# Reading an Acidic, Helical Surface: An Antibody Fv Against a DUF1871 Domain-Containing Protein

The target is a DUF1871 domain-containing protein from Salinicoccus. The surface addressed here is mostly helical and poses a mixed chemical problem. Acidic residues (D22, D26, E30, D33, D40, D46, E56) lie among nonpolar ones (M19, M25, A36, I37, L49, I54, F57, A58, F59). A binder must satisfy the charges and polar groups while also covering the greasy patches between them.

Target sequence: MNPEGNVELYRVIENWNPMKEDEDMDYDAEIYDIIAILYDHPSKEDAALGVQSIFEFAFSVRVPLKDIHPMVENAHHIIDIYKS

The binder is an antibody Fv, with a heavy and a light chain each numbered sequentially from its own first residue.

Starting design: VH: EVQLQESGPSLVKPSQTLSLTCSVTGDSKRNAALSWIRKFPGNKLEYMGYINYDDEKGYHPSLKSRISITRDTSKNQHYLQLSSVTTEDTATYYCANNNQAYWGEGTLVTVSA VL: DIVLTQSPATLSVTPGDSVSLSCRASQSVYFLLHWYQQKSHESPRLLIKYTKISVSGIPSRFSGSGSGTDFTLSINSVETEDFGMYFCQQVLDLPYTFGGGTKLEIK

Predicted starting complex, target first:
Amino acid sequence: MNPEGNVELYRVIENWNPMKEDEDMDYDAEIYDIIAILYDHPSKEDAALGVQSIFEFAFSVRVPLKDIHPMVENAHHIIDIYKS
Amino acid sequence: EVQLQESGPSLVKPSQTLSLTCSVTGDSKRNAALSWIRKFPGNKLEYMGYINYDDEKGYHPSLKSRISITRDTSKNQHYLQLSSVTTEDTATYYCANNNQAYWGEGTLVTVSA
Amino acid sequence: DIVLTQSPATLSVTPGDSVSLSCRASQSVYFLLHWYQQKSHESPRLLIKYTKISVSGIPSRFSGSGSGTDFTLSINSVETEDFGMYFCQQVLDLPYTFGGGTKLEIK
Repeated sequence: MNPEGNVELYRVIENWNPMKEDEDMDYDAEIYDIIAILYDHPSKEDAALGVQSIFEFAFSVRVPLKDIHPMVENAHHIIDIYKS
Repeated sequence: EVQLQESGPSLVKPSQTLSLTCSVTGDSKRNAALSWIRKFPGNKLEYMGYINYDDEKGYHPSLKSRISITRDTSKNQHYLQLSSVTTEDTATYYCANNNQAYWGEGTLVTVSA
Repeated sequence: DIVLTQSPATLSVTPGDSVSLSCRASQSVYFLLHWYQQKSHESPRLLIKYTKISVSGIPSRFSGSGSGTDFTLSINSVETEDFGMYFCQQVLDLPYTFGGGTKLEIK
């Protein structure tokens, strides 16, 4: 993906992040994993499972899939825009 | 960058409590969240449990009655306690950050009379 | 508990060979599976996460594939530094179980 698409994806995920109010925490590793999952899994359902697992495994926070789905839909749309 | 080091006694008698410390260094709030994993003789790995930044814990069901994972964030230390040990608890014990990208060196604990 | 079965238990190869290591889960774990390498006297090292995402610094000759219950770690052109134990781990549900391991050794 081009750099502009990756920047936009990063911002979408960061803005969605239910833990973002902790200004001292660095989420870069998880955000980059989520970006990779979003590219690898165009299915909204599969990508959301990956996002849920990333947060649960890293932080022991189980984010409900319904709260993840809107971010995944937005992110997949961004990926489709920059695909060409 | 995160560095982890396990410490504690290398020999514990049956029925006693195994107590280990994981010391964490590195500039990351992630140091508040950690997992413990052990490796038995014969190369079998077992995920024992975690503690997260909110002090929530999750334990392997078979260990739930005997395990305690705690931490002291002011010292950047995490603790594993495993009560009522038997020789079957002989293993190398590792601490790792929760996503398991960084592991400590491991410490061998032998449970023997 | 989700059981992970790795095969073969031991794989004897000559440097330069390409190999595949199998991990089979007792129930679907979707793509939520990690691979680790552990060399003698070292701690486990995360190689691949979520089936196929390479960890930074891992040589490109390592790749992962699979889904559901069947997963593969592939090593293209094995180097002498690759000999050791390989473990898979499911990260769907606690306990996050590991496979029994595959030993990669020199023929």

In the starting model, the heavy chain covers the target's M19, F57, A58, F59 and S60, with K29 and R30 pairing with D22 and E30. The light chain lies along the helices: F31 sits among I37, H41, D46 and G50, Y50 touches I37 and I54, and K49 pairs with D33. Every structure and every effect on binding described here is computed; none has been measured.

Each variant below is compared with the baseline, meaning the best design so far.

## Heavy N to T at position 52, light Y to L at position 50

This variant combines N to T at heavy position 52 with Y to L at light position 50, and computed binding goes down. The baseline stays as it was. Both residues sit in second CDR loops. In the baseline, the N52 side chain hydrogen-bonds to the backbone of the target's S60 and packs against that residue; T52 keeps only the packing. L50 still covers the target's I37 and I54, as Y50 does. Light-chain contacts with S53 and F57 also disappear. The shorter threonine probably replaces the asparagine amide poorly, though the pair cannot be separated.

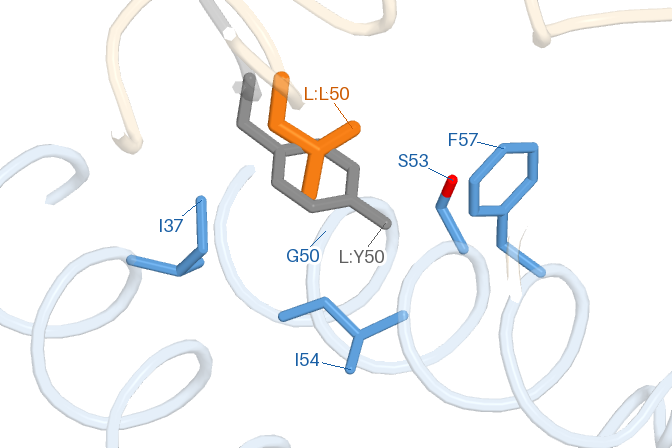
Light Y50L near the target's I37, S53, I54 and F57, with the old side chain in gray, the new one in orange and the target's residues in blue. These views use one predicted model apiece and draw its polar contacts as dashes; only those that persist from model to model count as bonds in the text.

## Light K to G at position 49, light I to L at position 53

Here K becomes G at light position 49 and I becomes L at light position 53. Together they are predicted to impair binding, so the baseline is kept. K49, a framework residue, forms a salt bridge with the target's D33, and G49 has no side chain with which to do so. At position 53, in CDR-L2, isoleucine packs on A36 and I37, while leucine keeps only A36. Losing a positive charge beside an aspartate is a likely part of the cost, but the leucine may contribute too.

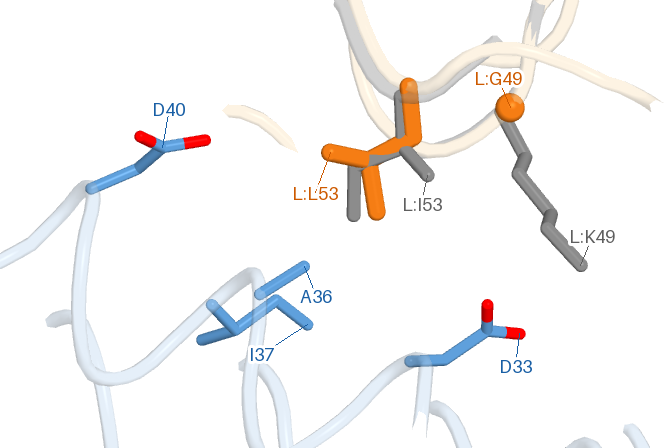
Light K49G and I53L beside the target's D33, A36, I37 and D40.

## Heavy D to R at position 54

The single mutation D to R at position 54 of the heavy chain, in CDR-H2, is predicted to improve binding, and this variant becomes the new baseline. D54 makes no lasting contact with the target, whereas R54 forms a salt bridge with the target's D22. Around it, heavy Y53 gains a hydrogen bond to D22 and the backbone of heavy A33 pairs with that of A58, while packing on M25 and V61 is lost. The simplest inference is charge: an acidic side chain gives way to a basic one next to an acidic target residue.

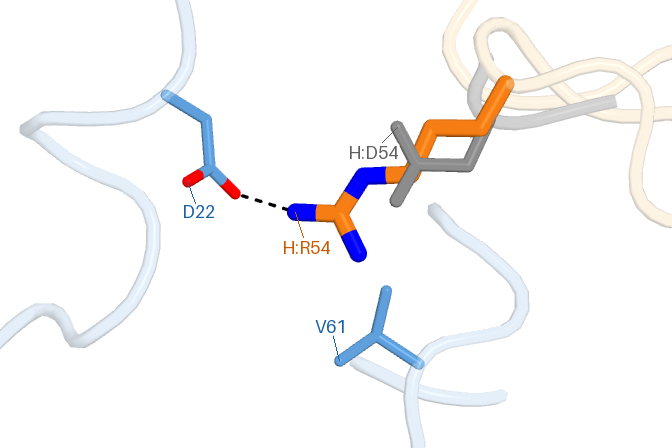
Heavy D54R beside the target's D22 and V61.

## Light Y to R at position 30, Y to F at position 50, I to P at position 53

Three light-chain mutations come together: Y to R at position 30, Y to F at position 50 and I to P at position 53. The combination is predicted to be strongly harmful, and the baseline does not change. R30, in CDR-L1, keeps its packing on the target's L49 and adds a salt bridge with D46. In CDR-L2, Y50 hydrogen-bonds to S53 and to the backbone of I54; F50 still packs on I37 and I54 but makes neither bond. P53 retains only slight contact where I53 packed on A36 and I37. Phenylalanine lacks tyrosine's hydroxyl, which plausibly accounts for some of the loss. The new salt bridge evidently does not make up for the rest.

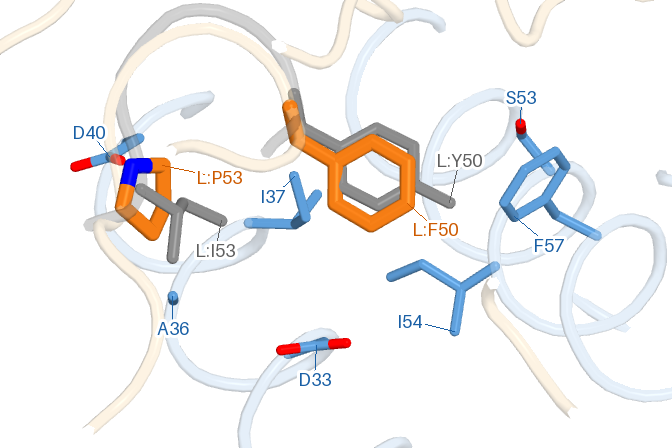
Light Y50F and I53P near the target's A36, I37, S53 and I54.

## Light Y to H at position 30

Y to H at light position 30 is tested alone and is predicted to be harmless: computed binding is about the same, and the baseline keeps its tyrosine. This CDR-L1 residue packs on the target's L49 before and after the change. Histidine is also a flat, aromatic side chain, which may be why it serves as a substitute here.

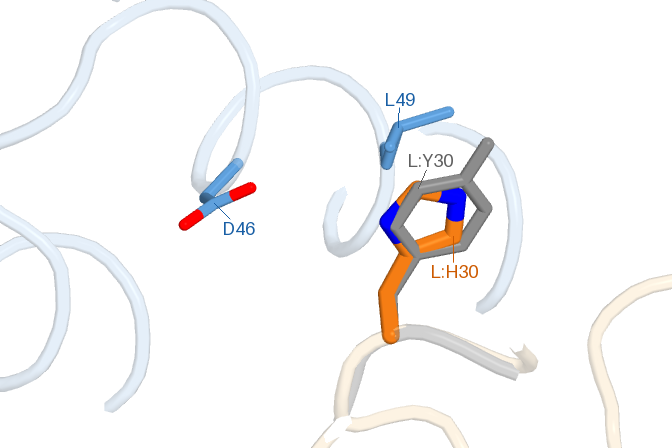
Light Y30H beside the target's D46 and L49.

## Heavy Y to F at position 50, light Y to N at position 50

This variant carries a mutation at position 50 of each chain, Y to F in the heavy and Y to N in the light. Computed binding goes down sharply, and the baseline stands. Heavy F50, in CDR-H2, still packs on the target's S60. Light N50 is left with only faint contact with G50, S53 and I54, where the tyrosine packed on I37, S53 and I54 and made hydrogen bonds. A new salt bridge between light K52 and D40 does not rescue the design. Asparagine is probably too small and too polar to replace the tyrosine, although the heavy-chain change was not tested separately.

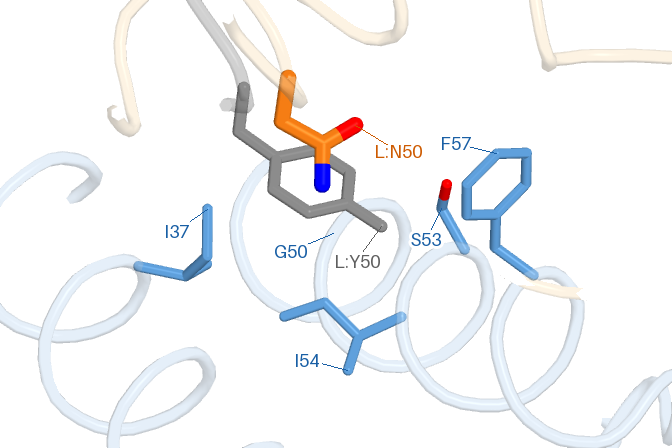
Light Y50N near the target's I37, G50, S53 and I54.

## Heavy Y to F at position 53

Y to F at heavy position 53, in CDR-H2, leaves computed binding essentially level, and the baseline keeps Y53. The tyrosine packs on the target's M19, E23 and M25 and hydrogen-bonds to D22. Phenylalanine gives up that bond, holds on to M19 and picks up V61. The aromatic ring appears to matter more here than the hydroxyl.

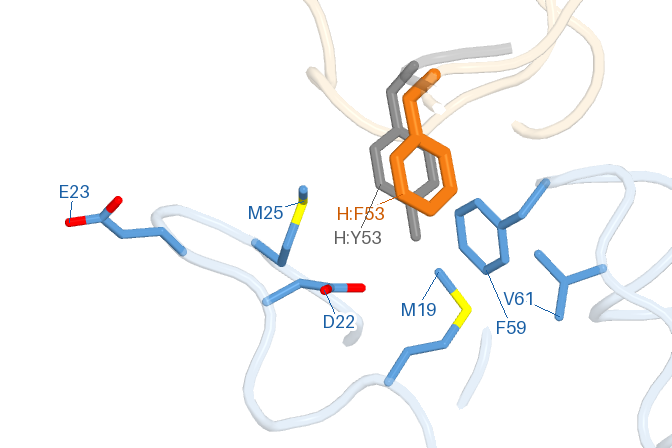
Heavy Y53F among the target's M19, D22, E23, M25 and V61.

## Heavy R to Y at position 30, heavy N to W at position 99

With R to Y at heavy position 30 and N to W at heavy position 99, the variant is predicted to impair binding. The baseline is retained. In its model, R30 of CDR-H1 has no lasting contact, and Y30 only grazes the target's D26. In CDR-H3, N99 lies lightly against E30, F57 and A58, while W99 packs on E30 and F59 instead. The backbone pairing between heavy A33 and A58 is lost. Tryptophan's bulk may disturb the loop, but the two mutations remain entangled.

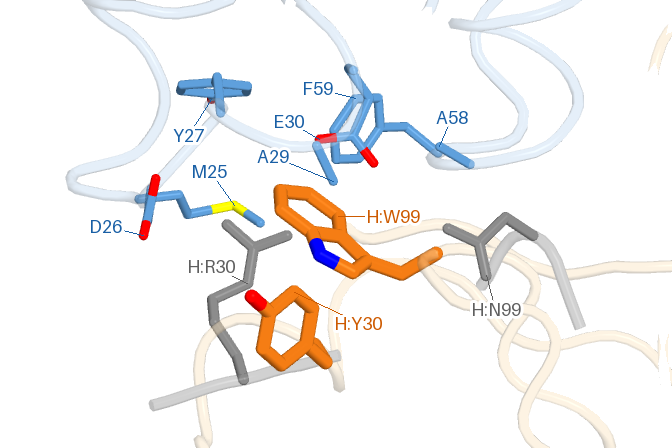
Heavy R30Y and N99W near the target's D26, E30, A58 and F59.

## Heavy R to S at position 30, A to P at position 33, N to Q at position 98

Three heavy-chain mutations, R to S at position 30, A to P at position 33 and N to Q at position 98, are together predicted to be harmful. None is carried forward. S30 does little more than brush the target's D24. P33, in CDR-H1, packs on A58 in place of the backbone hydrogen bond made by A33. Q98, in CDR-H3, loses the packing on A58 that N98 provides. The longer, still polar glutamine seems a poor match for this nonpolar neighbour, though the share of each mutation is unknown.

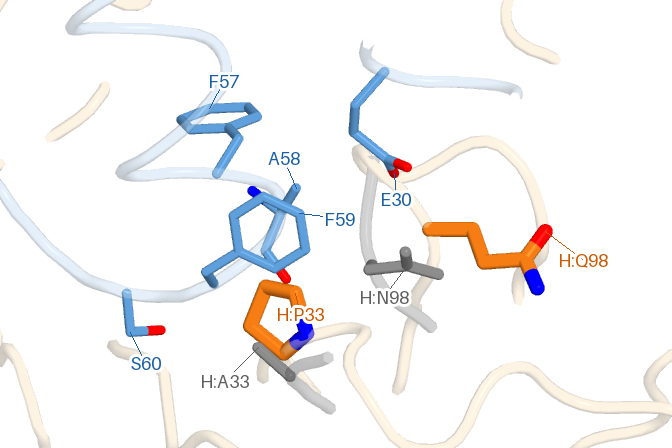
Heavy A33P and N98Q near the target's F57, A58 and F59.

## Heavy A to G at position 32

The lone mutation A to G at heavy position 32, in CDR-H1, is predicted to be harmless. It brings no gain either, so the baseline keeps A32. Alanine packs on the target's F59, and glycine makes only light contact with M25, A58 and F59. What is removed is a single methyl group, which apparently contributes little.

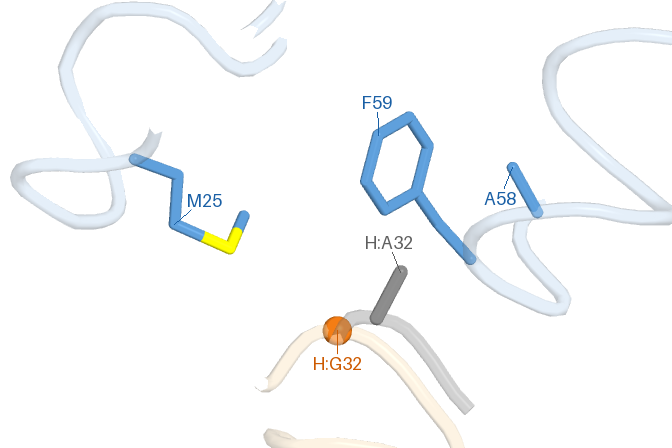
Heavy A32G near the target's M25, A58 and F59.

## Heavy Y to G at position 50, heavy N to D at position 98

Y to G at heavy position 50 is paired with N to D at heavy position 98, and computed binding goes down. The baseline is unchanged. Y50 packs on the target's S60, a contact that G50 cannot keep. D98 still packs on A58, as N98 does. The backbone pairing between heavy A33 and A58 is also missing, despite a new salt bridge between light K52 and D40. The absent tyrosine side chain is the clearest local loss, but aspartate's part cannot be excluded.

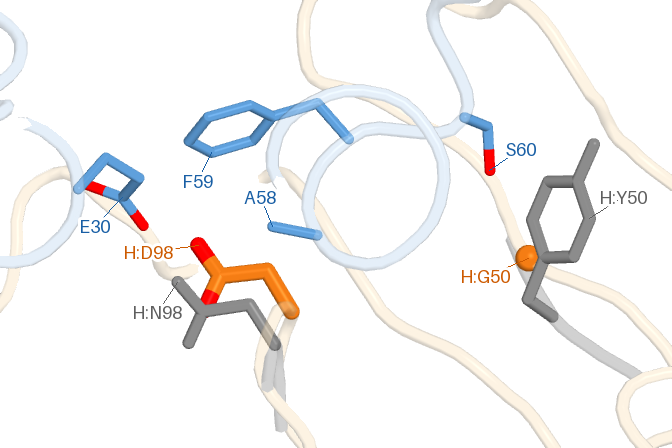
Heavy Y50G and N98D near the target's E30, A58 and S60.

## Light F to W at position 31, light L to D at position 32

In this CDR-L1 pair, F becomes W at light position 31 and L becomes D at light position 32. The variant is predicted to impair binding, and the baseline holds. F31 sits among the target's I37, H41, D46 and G50; W31 keeps H41 and D46 only. L32 packs on S53, and D32 hydrogen-bonds to it instead. Nearby, light Y50 loses its contact with I37 and its hydrogen bonds. The larger indole may simply fit this pocket less well than the phenyl ring.

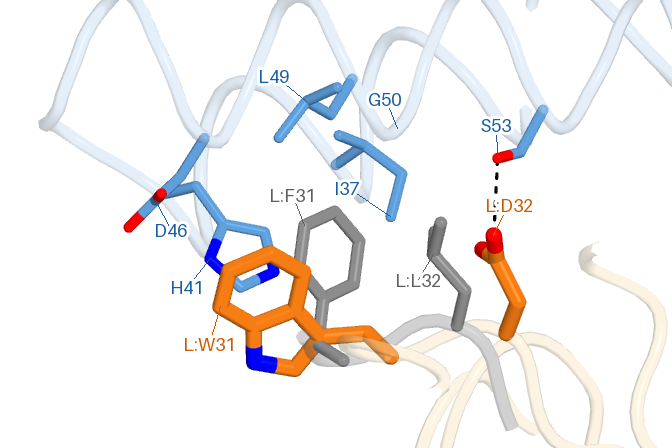
Light F31W and L32D near the target's I37, H41, D46, G50 and S53.

## Light F to T at position 31, light D to Q at position 93

F to T at light position 31 joins D to Q at light position 93, in CDR-L3. The result is predicted to be strongly harmful, and the baseline remains in place. T31 packs on and hydrogen-bonds to the target's H41 but gives up I37, D46 and G50. D93 touches R62 only lightly, and Q93 not at all. Threonine is small and has no aromatic ring, so it probably cannot fill the space left by phenylalanine.

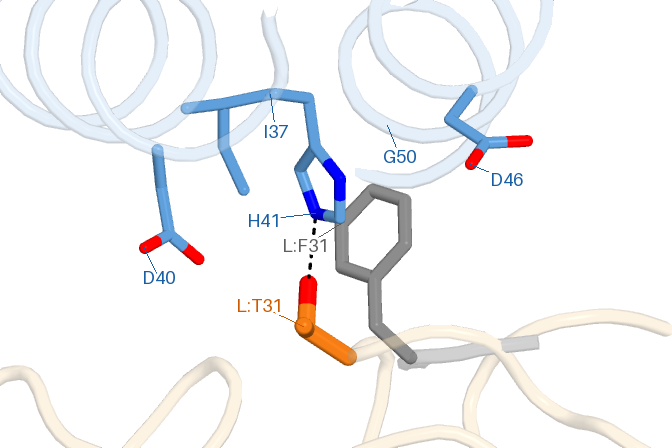
Light F31T near the target's I37, H41, D46 and G50.

## Heavy N to K at position 31, heavy N to M at position 98, light L to A at position 92

This variant combines N to K at heavy position 31, N to M at heavy position 98 and L to A at light position 92. Computed binding goes up, and all three mutations enter the new baseline. N31, in CDR-H1, has no lasting contact, while K31 packs on the target's M25. At position 98, asparagine packs on A58, and methionine moves to F57. Light position 92, in CDR-L3, is only a glancing neighbour of the target with either residue. Heavy Q100 gains a hydrogen bond to E30. Nonpolar methionine is a reasonable partner for an aromatic ring, but the benefit belongs to the set.

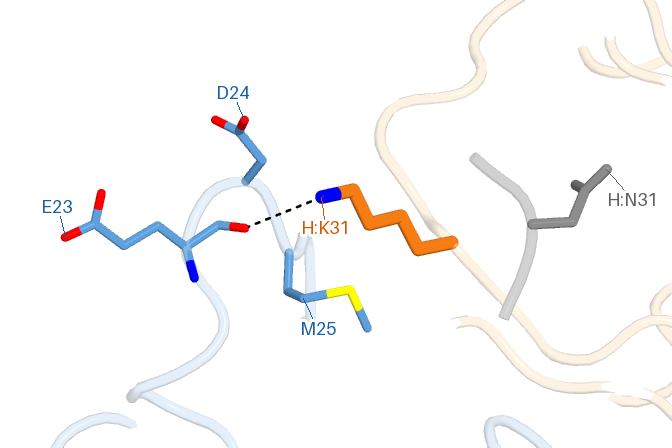
Heavy N31K near the target's E23, D24 and M25.

## Heavy Y to F at position 53, heavy N to A at position 99

Y to F at heavy position 53 returns, now with N to A at heavy position 99. The pair is predicted to improve binding and becomes the new baseline. F53 keeps its packing on the target's M19 but loses contact with D22, including a hydrogen bond. A99 still packs on F57 and A58 without the hydrogen bond that N99 makes to E30. Contacts appear elsewhere: heavy R30 with D26, light L32 with L49 and light L94 with E56. Small, nonpolar alanine suits its nonpolar neighbours. The same change at position 53 was neutral alone in an earlier baseline, which hints at a role for A99 without proving it.

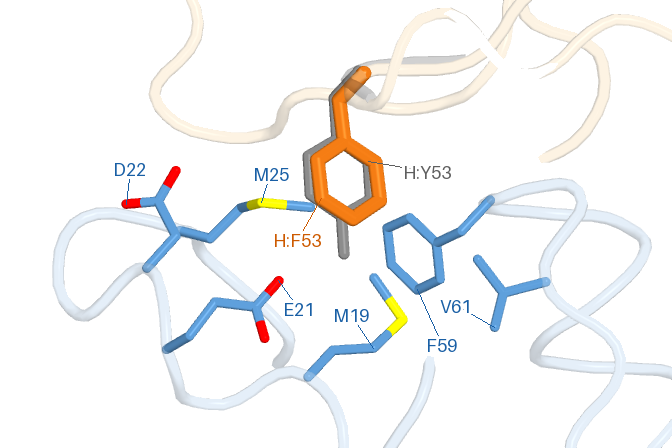
Heavy Y53F near the target's M19, D22, M25 and V61.

## Light Y to I at position 30, I to P at position 53, Y to L at position 96

Three light-chain mutations, Y to I at position 30, I to P at position 53 and Y to L at position 96, are together predicted to be harmful. The baseline is kept. I30 touches the target's L49 only weakly, and P53 loses A36 and I37 altogether. In CDR-L3, L96 still packs on F57 but cannot make the hydrogen bond that Y96 forms with that residue's backbone. Leucine has no hydroxyl, a plausible reason for part of the decline.

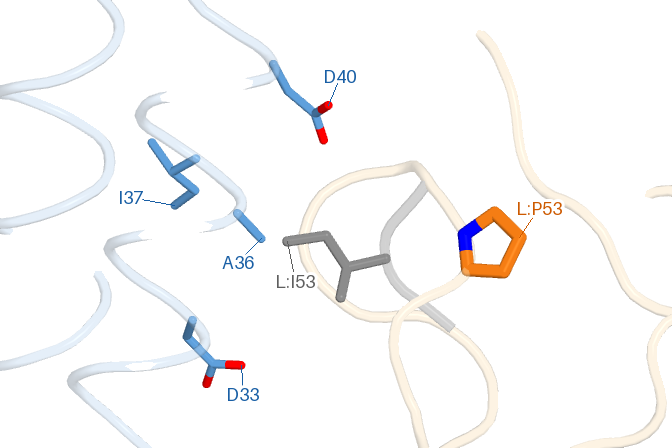
Light I53P near the target's D33, A36, I37 and D40.

## Heavy N to S at position 52, heavy A to V at position 99

N to S at heavy position 52 and A to V at heavy position 99 are predicted to impair binding severely when combined. The baseline does not move. N52 hydrogen-bonds to the backbone of the target's F59 and S60; S52 barely reaches either residue. V99 packs on F57 and A58 just as A99 does, so its listed contacts do not explain the drop. Serine's shorter side chain is the more visible problem, but valine's extra bulk may also matter.

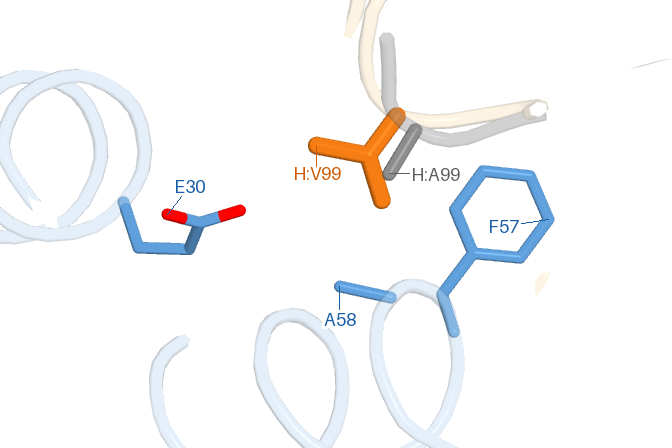
Heavy A99V near the target's E30, F57 and A58.

## Heavy A to I at position 33, light F to L at position 31

This variant has A to I at heavy position 33 and F to L at light position 31. Computed binding goes down by a large margin, and the baseline is retained. A33 pairs through its backbone with the target's A58 and packs on F59; I33 packs on S60 instead. L31 holds I37 and H41 but loses D46 and G50. Leucine is greasy but not aromatic, which may explain some of its shortfall, while the bulkier isoleucine could be equally to blame.

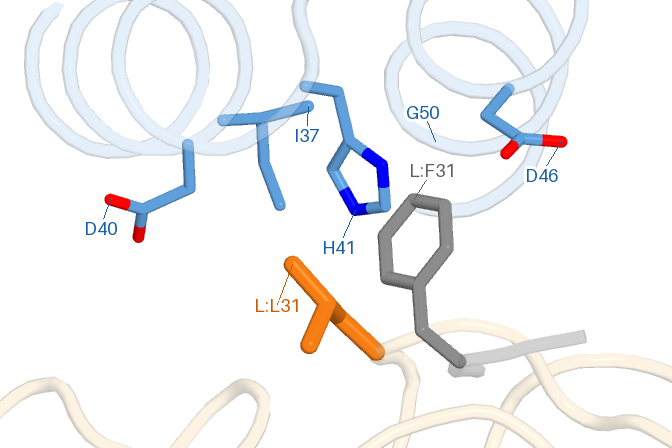
Light F31L near the target's I37, H41, D46 and G50.

## The best design

The overall best is the variant that brought in heavy F53 and A99, built on heavy R54, then heavy K31 and M98 with light A92. Its computed binding is far better than that of the starting design.

Final design: VH: EVQLQESGPSLVKPSQTLSLTCSVTGDSKRKAALSWIRKFPGNKLEYMGYINFRDEKGYHPSLKSRISITRDTSKNQHYLQLSSVTTEDTATYYCANMAQAYWGEGTLVTVSA VL: DIVLTQSPATLSVTPGDSVSLSCRASQSVYFLLHWYQQKSHESPRLLIKYTKISVSGIPSRFSGSGSGTDFTLSINSVETEDFGMYFCQQVADLPYTFGGGTKLEIK

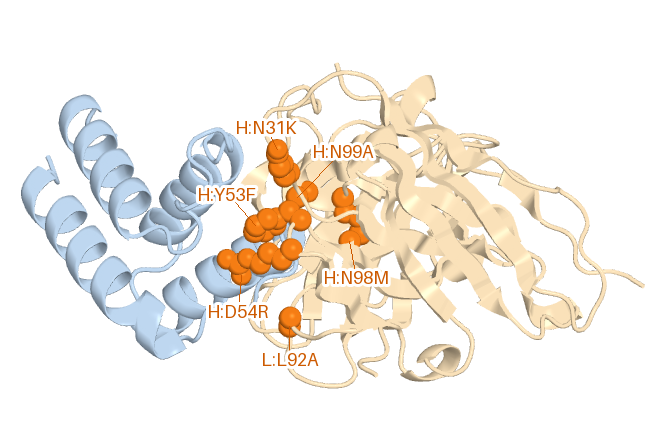
The whole final complex, with the target in pale blue, the binder in pale orange and the side chains that differ from the start as orange spheres.

## What this target wants from a binder

The predictions favor a light chain that presents an aromatic side chain at position 31, among the target's I37, H41, D46 and G50. Tryptophan, threonine and leucine all appear in weaker variants, though always with another mutation. They also favor tyrosine at light position 50, which combines packing with hydrogen bonds around S53 and I54. Leucine, phenylalanine and asparagine each fall short there, again in company. Light position 30 is more tolerant, since histidine alone is neutral. Isoleucine at light position 53 looks worth keeping, and proline looks worth avoiding.

On the heavy chain, position 52 calls for asparagine, whose side chain reaches the target's backbone near F59 and S60; threonine and serine both lose hydrogen bonding there. Position 53 needs an aromatic ring, with or without a hydroxyl. Facing F57 and A58, the better combinations carry methionine at position 98 and small alanine at position 99. Polar glutamine or aspartate at 98, and bulkier tryptophan or valine at 99, occur in weaker ones. Alanine at position 33 also seems best left alone.

Charge deserves care. Arginine at heavy position 54, opposite D22, is the one improvement isolated to a single mutation, and lysine at light position 49 appears valuable opposite D33. Yet a new salt bridge is no guarantee: arginine at light position 30 gains one with D46 in a variant that is predicted to be much weaker. The predictions favor placing positive charge beside the target's acids only where the aromatic and nonpolar packing stays intact.